Student: A tyrosine sits midway along the helical site on our target, the flagellar protein FliJ, and both helices of a 68-residue minibinder lean against it.

The target sequence is: MAESRAKRMQVVLSLAKKQEDEAANKLSQYREQLVLEQRQLVELRDYAAQYLNAQGALREGILAHELINYSSFIYRLNEACTEQEAKVARMTRLLESLQQQWRVKHQKRKSIEELIVRLQHEDNLIADKLLQKELDDLSAQQLQRQRDST

The starting binder is: SLASIASGGILNPEEKKAVRAQVKALKKAIKYYEKRLKVATKLAKPFVKEQISFLKAVVKRLERALKQ

The predicted pose of the binder on its target:
């Protein structure tokens, strides 16, 4: 009976470990995706800064007028930066949520491990009491046999 | 100016010297952006390509003006 409880709880532990691992994998994959999006943002910002610097350098020549007239390119570049910034912000908030989801699964697994330890201790105490009772019964039985045969 | 060149004005020697210097600078910039394109991220790539195409078009226009 007590061993059956511990075996059933091992199944629960296995499931909890699986759920914790799934949450950890999801978190890890999402973190990798966020790094990639952050790199794209940094590169886009860097290109925008270099474009403005290159535009400044070319202003000394014939091309300054033409670069000033290319306003739709500048608008689209700035819009792409803004959109990527918003995307990174949304992904950062979701990462925080995934971290919390993993934390919940981690604590559940830990709690189940602690319960199993308690159940094993209880089972060991019950088994020790039963063994002691069997040894006491055998000793009493042996003493009775000695009395009957003399 | 590029507007003056576009209208078909004939360049004097001083203007031709300035345009040749500008073409040299633009070709250097194109080379820089072509190197940048090789390592550009997915989001930046279309913008770098568009910038290269624009600069090449300006160079072609200026070179036509030098032949007049």
């Amino acid at each position: 009976m007590a061993e059956s409880r511990a075996k059933r709880m091992q199944v629960v532990l296995s499931l909890a470990k699986k759920q914790e691992d799934e949450a950890a994998n999801k978190l890890s994959q999402y973190r990798e995706q966020l790094v990639l999006e952050q790199r794209q943002l940094v590169e886009l910002r860097d290109y925008a800064a270099q474009y403005l610097n290159a535009q400044g350098a070319l202003r000394e020549g014939i091309l300054a007028h033409e670069l000033i007239n290319y306003s739709s390119f500048i608008y689209r570049l700035n819009e792409a930066c803004t959109e990527q910034e918003a995307k990174v912000a949304r992904m950062t908030r979701l990462l925080e949520s995934l971290q919390q989801q993993w934390r919940v699964k981690h604590q559940k697994r830990k709690s189940i491990e602690e319960l199993i330890v308690r159940l094993q201790h209880e089972d060991n105490l019950i088994a020790d009491k039963l063994l002691q009772k069997e040894l006491d019964d055998l000793s009493a039985q042996q003493l009775q046999r000695q009395r009957d045969s003399t | 100016s590029l507007a003056s060149i576009a209208s078909g004005g004939i360049l004097n020697p001083e203007e031709k010297k300035a345009v040749r210097a500008q073409v040299k600078a633009l070709k250097k910039a194109i080379k820089y952006y072509e190197k940048r394109l090789k390592v550009a991220t997915k989001l930046a790539k279309p913008f770098v390509k568009e910038q290269i195409s624009f600069l090449k078009a300006v160079v072609k226009r200026l070179e036509r003006a030098l032949k007049q």

Tutor: That is target Y47. Nothing here comes from an experiment: the structures and all changes in binding are computed predictions.

Student: The first mutant changes the binder by Y33F and T41L. Y33, in helix 1, rests on target Y47, and T41, in the connecting loop, touches target Q40 and E43. Which is predicted to bind more strongly, mutant or start?

Tutor: The mutant, by a wide predicted margin, so both substitutions stay. F33 adds target Y51, while L41 adds target R39 and a backbone hydrogen bond to E43, although binder R36 loses its salt bridge to E43. Burying more nonpolar surface probably helps, but neither substitution can take the credit alone.

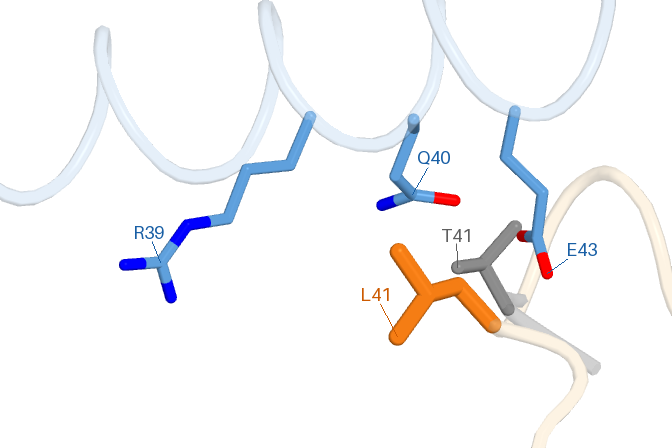
Binder T41L beside target R39, Q40 and E43, with the old side chain gray, the new one orange and target residues blue. The close-ups each come from a single predicted structure, whose polar contacts are dashed; some don't hold up in repeat predictions, and the text doesn't count them.

Student: Binder Q51, in helix 2, now touches target F73. Is Q51F a poorer binder than the best design so far?

Tutor: No, it is predicted to be better, and it is kept. F51 nestles among target Y51, A54, Y70 and F73. A phenyl ring likely suits this aromatic cluster better than a polar amide does.

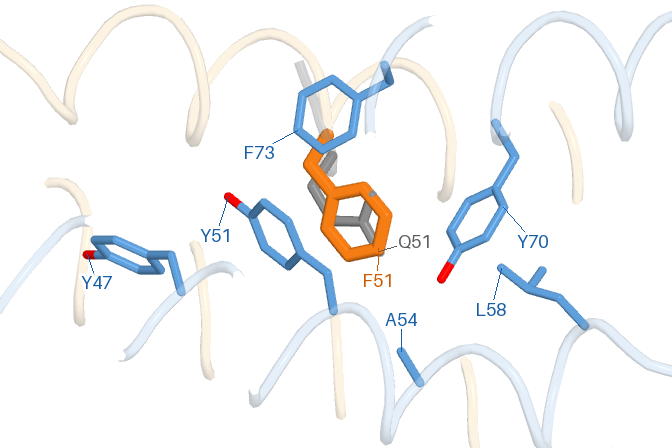
Binder Q51F among target Y47, Y51, A54, L58, Y70 and F73.

Student: Binder Y32 hydrogen-bonds to target Q50, A40 grazes target E43 and Y47, and K42 grazes target Q40. Should Y32N, A40H and K42D together enhance or reduce affinity?

Tutor: They are expected to reduce it sharply. H40 reaches target E43, but N32 lets go of Q50, and binder A44 loses E43. D42 still only brushes target Q40. The lost contacts, or an added acid near target E43, could be responsible.

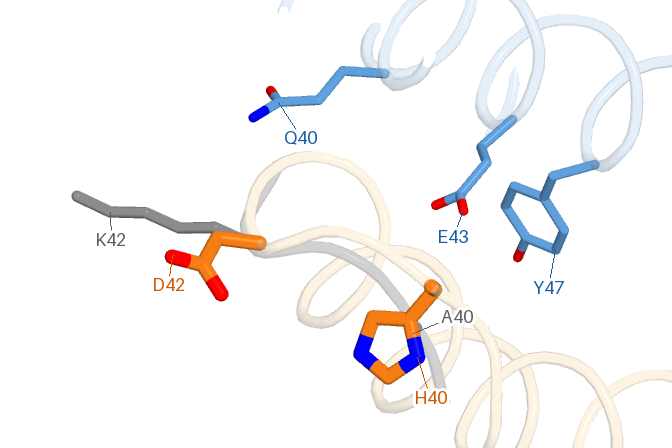
Binder A40H and K42D near target Q40, E43 and Y47.

Student: Binder F47, in helix 2, lies against target F73, R76, L77 and A80. Does F47I strengthen binding?

Tutor: No, predicted binding weakens. I47 keeps target F73 and L77 but misses R76 and A80. Isoleucine is hydrophobic too, so the patch seems to need the ring's reach and breadth.

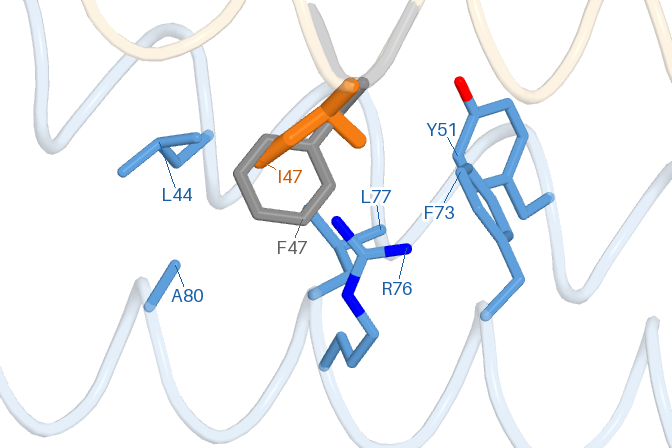
Binder F47I with target L44, Y51, F73, R76, L77 and A80.

Student: Binder F33 touches target Y47, Q50 and Y51. If the reversal F33Y were the only difference, would binding remain the same?

Tutor: Yes, about the same in the prediction, so F33 stays for now. Tyrosine keeps both aromatic neighbours and hydrogen-bonds to target Q50, while binder Q22 and L26 lose contacts around target A57. The new bond may merely repay the cost of taking a hydroxyl out of water.

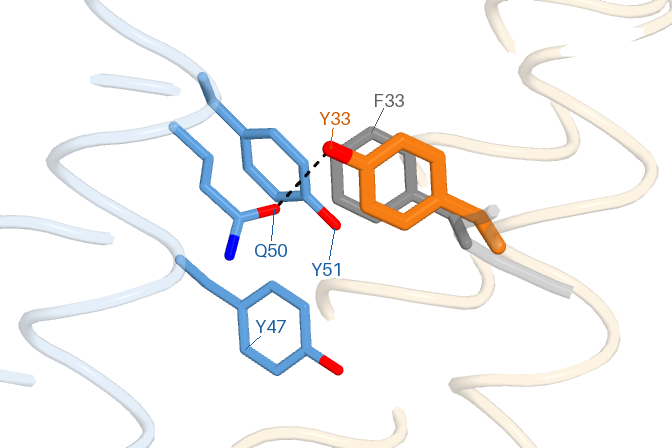
Binder F33Y beside target Y47, Q50 and Y51.

Student: Suppose F33Y comes with E50Y and L55I in helix 2. Binder E50 touches target F73 and forms a salt bridge with R76, and binder L55 touches target L58. Does that make the binder stickier?

Tutor: Yes, it is modelled as stickier, and all three carry forward. Y33 bonds to target Q50, Y50 lies on target F73 without the salt bridge, and I55 keeps target L58. Since F33Y alone is neutral, the gain plausibly comes from the helix 2 substitutions or from the combination.

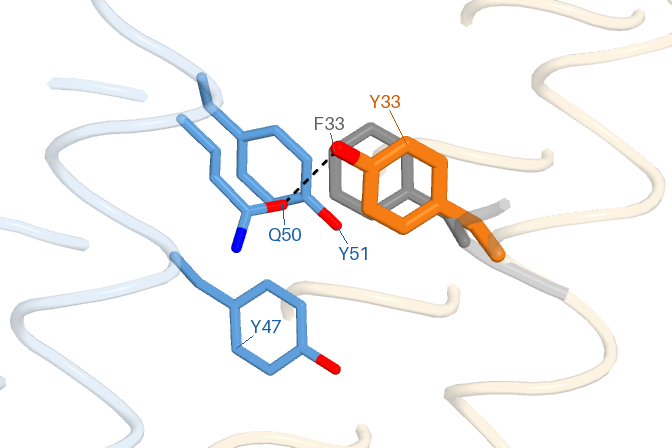
Binder F33Y, one of this mutant's substitutions, with target Y47, Q50 and Y51.

Student: Binder L41 covers target R39, Q40 and E43, and binder V48, in helix 2, meets target Y47. How does L41Y with V48F rank against the best design so far?

Tutor: The best design so far is predicted to bind far more strongly. Both new rings keep the old partners, but binder R36 loses target Y47 and binder Y33 loses target Y51. Extra bulk at 48 may displace these neighbours, though L41Y could contribute.

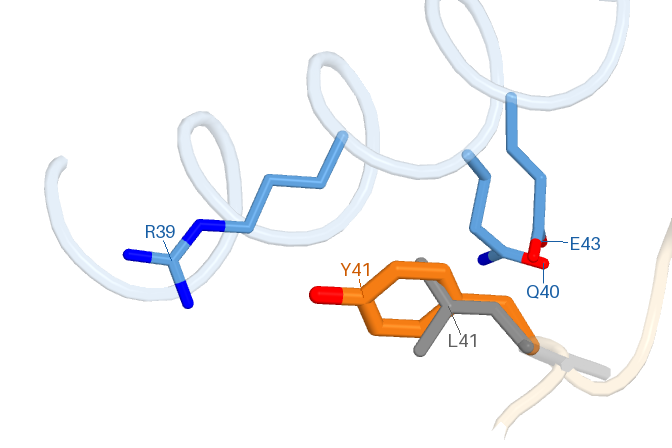
Binder L41Y beside target R39, Q40 and E43.

Student: Near the binder's N-terminus, L2 touches target loop residues E60 and G61, while binder F47 spans target L44, F73, R76, L77 and A80. Is the mutant with L2S and F47E a poorer binder?

Tutor: Yes, far poorer by prediction. It has no reliable placement on the target, so new contacts cannot be read. I suspect the cost of putting a charged glutamate into a largely hydrophobic patch.

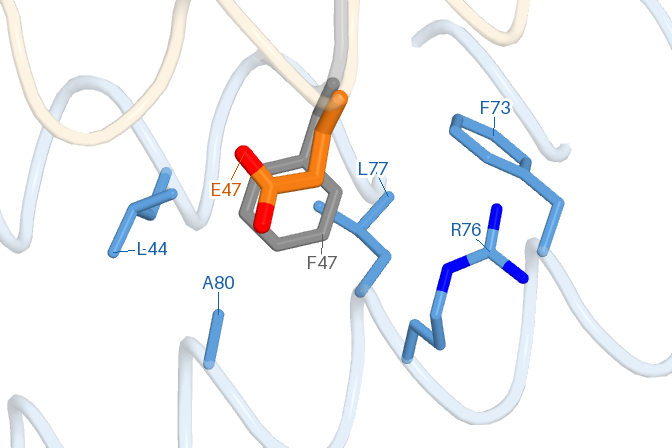
Binder F47E with target L44, F73, R76, L77 and A80.

Student: What about L2A alone, trimming that leucine beside target E60 and G61? Is it expected to raise or lower affinity?

Tutor: It is expected to do neither, and L2 stays. A2 only skims target E60, so the leucine's contacts seem dispensable. That also points to F47E as the previous mutant's main problem.

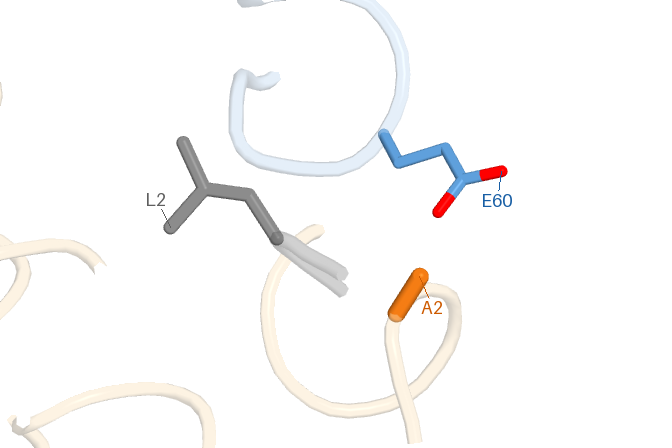
Binder L2A near target E60, with the old binder laid onto the new pose.

Student: Binder A44, early in helix 2, sits against target E43 and Y47. Does A44R strengthen binding?

Tutor: No, computed binding becomes much weaker, and no trustworthy arrangement of the complex emerges. Arginine could in principle pair with target E43, but there is probably too little room where the methyl group fits.

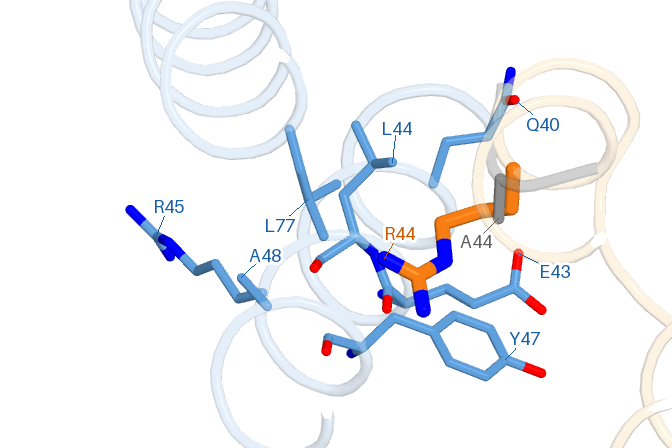
Binder A44R laid onto the earlier design's pose, among target Q40, E43, L44, R45, Y47, A48 and L77.

Student: Binder Y33 contacts target Y47, Q50 and Y51, while binder A40 and K42 graze target E43 and Q40 respectively. With Y33V, A40N and K42Q, would binding stay the same?

Tutor: No, it is predicted to fall steeply. V33 hardly reaches target Y47, N40 has no lasting partner, and Q42 remains marginal. Binder L41 also loses target R39, Q40 and its backbone bond to E43. Both the shorter side chain at 33 and a disturbed loop may matter.

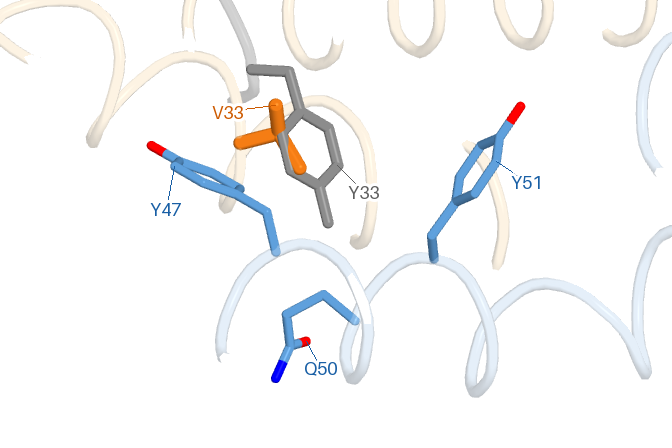
Binder Y33V beside target Y47, Q50 and Y51.

Student: Binder F51 touches target Y51, Y70 and F73. Farther along helix 2, R61 rests on target L63 and pairs with E66. Do F51L and R61F make the binder stickier?

Tutor: No, much less sticky in the model. L51 retains only target Y51, and F61 finds no stable contact. Thinner aromatic packing and the missing salt bridge are both plausible causes, and this mutant cannot separate them.

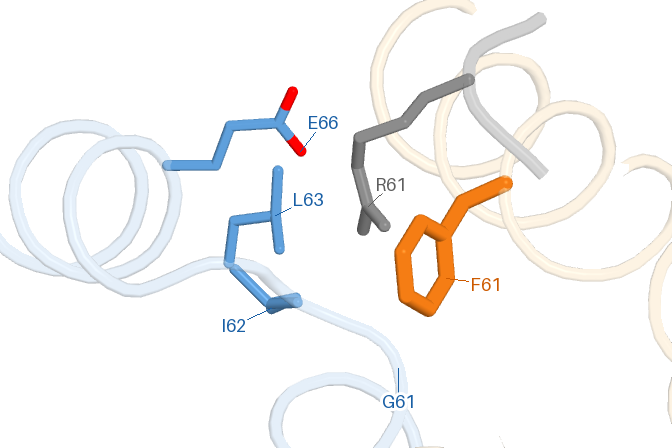
Binder R61F near target G61, I62, L63 and E66.

Student: Binder A29, in helix 1, makes no consistent contact with the target. Which binds more strongly, A29I or the best design so far?

Tutor: Neither; the predictions look equivalent, and A29 stays. I29 does not engage the target either, which likely explains the indifference.

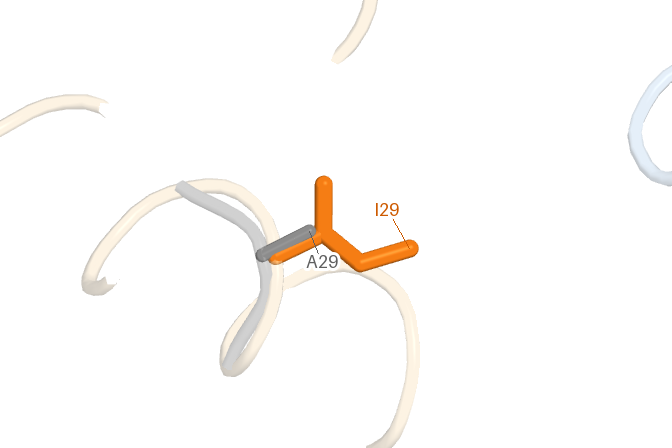
Binder A29I, with no target residue close enough to draw.

Student: Binder R36 lies along target Y47 and hydrogen-bonds to it, and binder V48 touches the same tyrosine. Is R36H with V48F a poorer binder?

Tutor: Yes, it is predicted to be much poorer. F48 still meets target Y47, but the shorter H36 scarcely does, and binder I55 loses target L58. Both mutants containing V48F fare badly, which suggests crowding, although that substitution never appears alone.

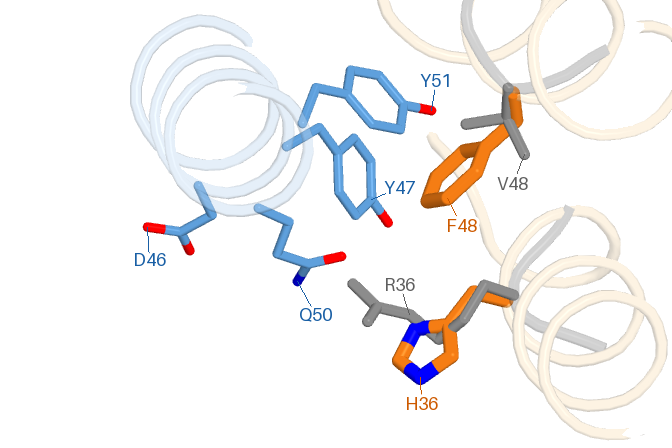
Binder R36H and V48F with target D46, Y47, Q50 and Y51.

Student: Binder V39, ending helix 1, and A40 both brush target E43, and binder I55 touches target L58. Should V39A, A40D and I55L enhance or reduce affinity?

Tutor: They are expected to reduce it. L55 keeps target L58, but A39 and D40 make no steady contact, and binder L41 again loses target R39, Q40 and its backbone bond. Perhaps target E43 repels the aspartate and shifts the loop.

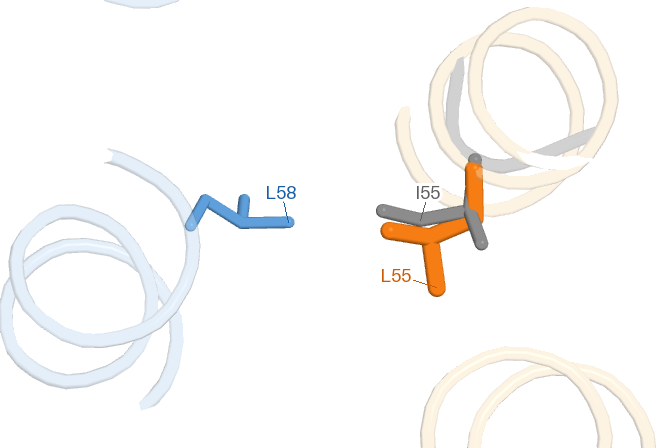
Binder I55L beside target L58.

Student: Now take Y33N, V39I and L41F. Binder Y33 contacts target Y47, Q50 and Y51, V39 grazes target E43, and L41 covers target R39, Q40 and E43. Does binding strengthen?

Tutor: No, predicted binding stays about level, so none is adopted. N33 hydrogen-bonds to target Q50 and Y51, I39 has no steady partner, and F41 preserves the leucine's contacts. Asparagine's polar bonds may make up for the lost ring, which valine's side chain cannot do.

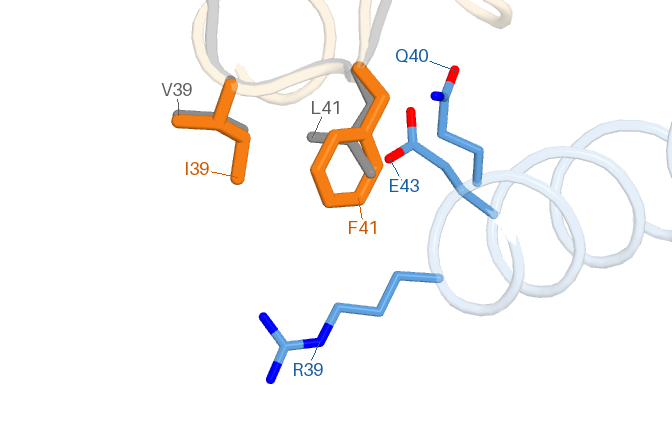
Binder L41F and V39I with target R39, Q40 and E43.

Student: Which design comes out best overall?

Tutor: The one carrying T41L, E50Y, Q51F and L55I, with position 33 back at tyrosine. It is predicted to bind far better than the start, with a confidently modelled interface.

Its sequence is: SLASIASGGILNPEEKKAVRAQVKALKKAIKYYEKRLKVALKLAKPFVKYFISFIKAVVKRLERALKQ

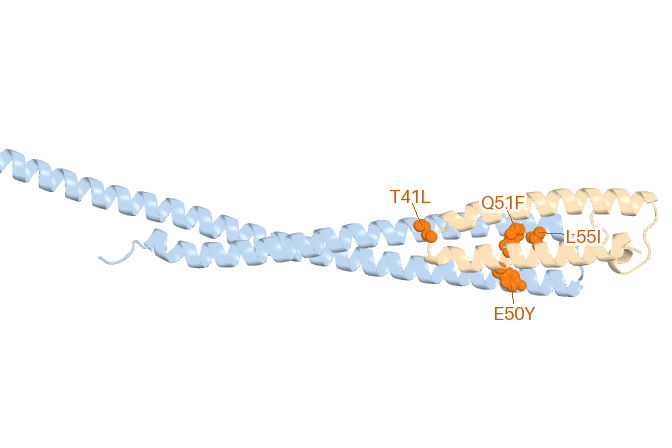
The final complex, with the target pale blue, the binder pale orange and side chains that differ from the start as orange spheres.

Student: So what does this target want from a binder?

Tutor: The predictions favor aromatic rings on helix 2. The clearest cases are binder F47, against target L44, F73, R76, L77 and A80, and binder F51, among target Y51, Y70 and F73. Binder Y50 and I55 extend that surface, and R61 pairs with target E66, though their support comes only from combined substitutions.

Around target Y47, the favored binder has a small A44, a compact V48, a long hydrogen-bonding R36, and a ring at 33, or possibly asparagine. Its loop has a large hydrophobic residue at 41, covering target R39, Q40 and E43 with the backbone bond intact. Binder positions 2 and 29 seem to matter little.

The predictions argue against a smaller or charged side chain at binder position 47 and against arginine at 44. More tentatively, they discourage a ring at 48 and replacing A40, since every mutant that does either loses ground.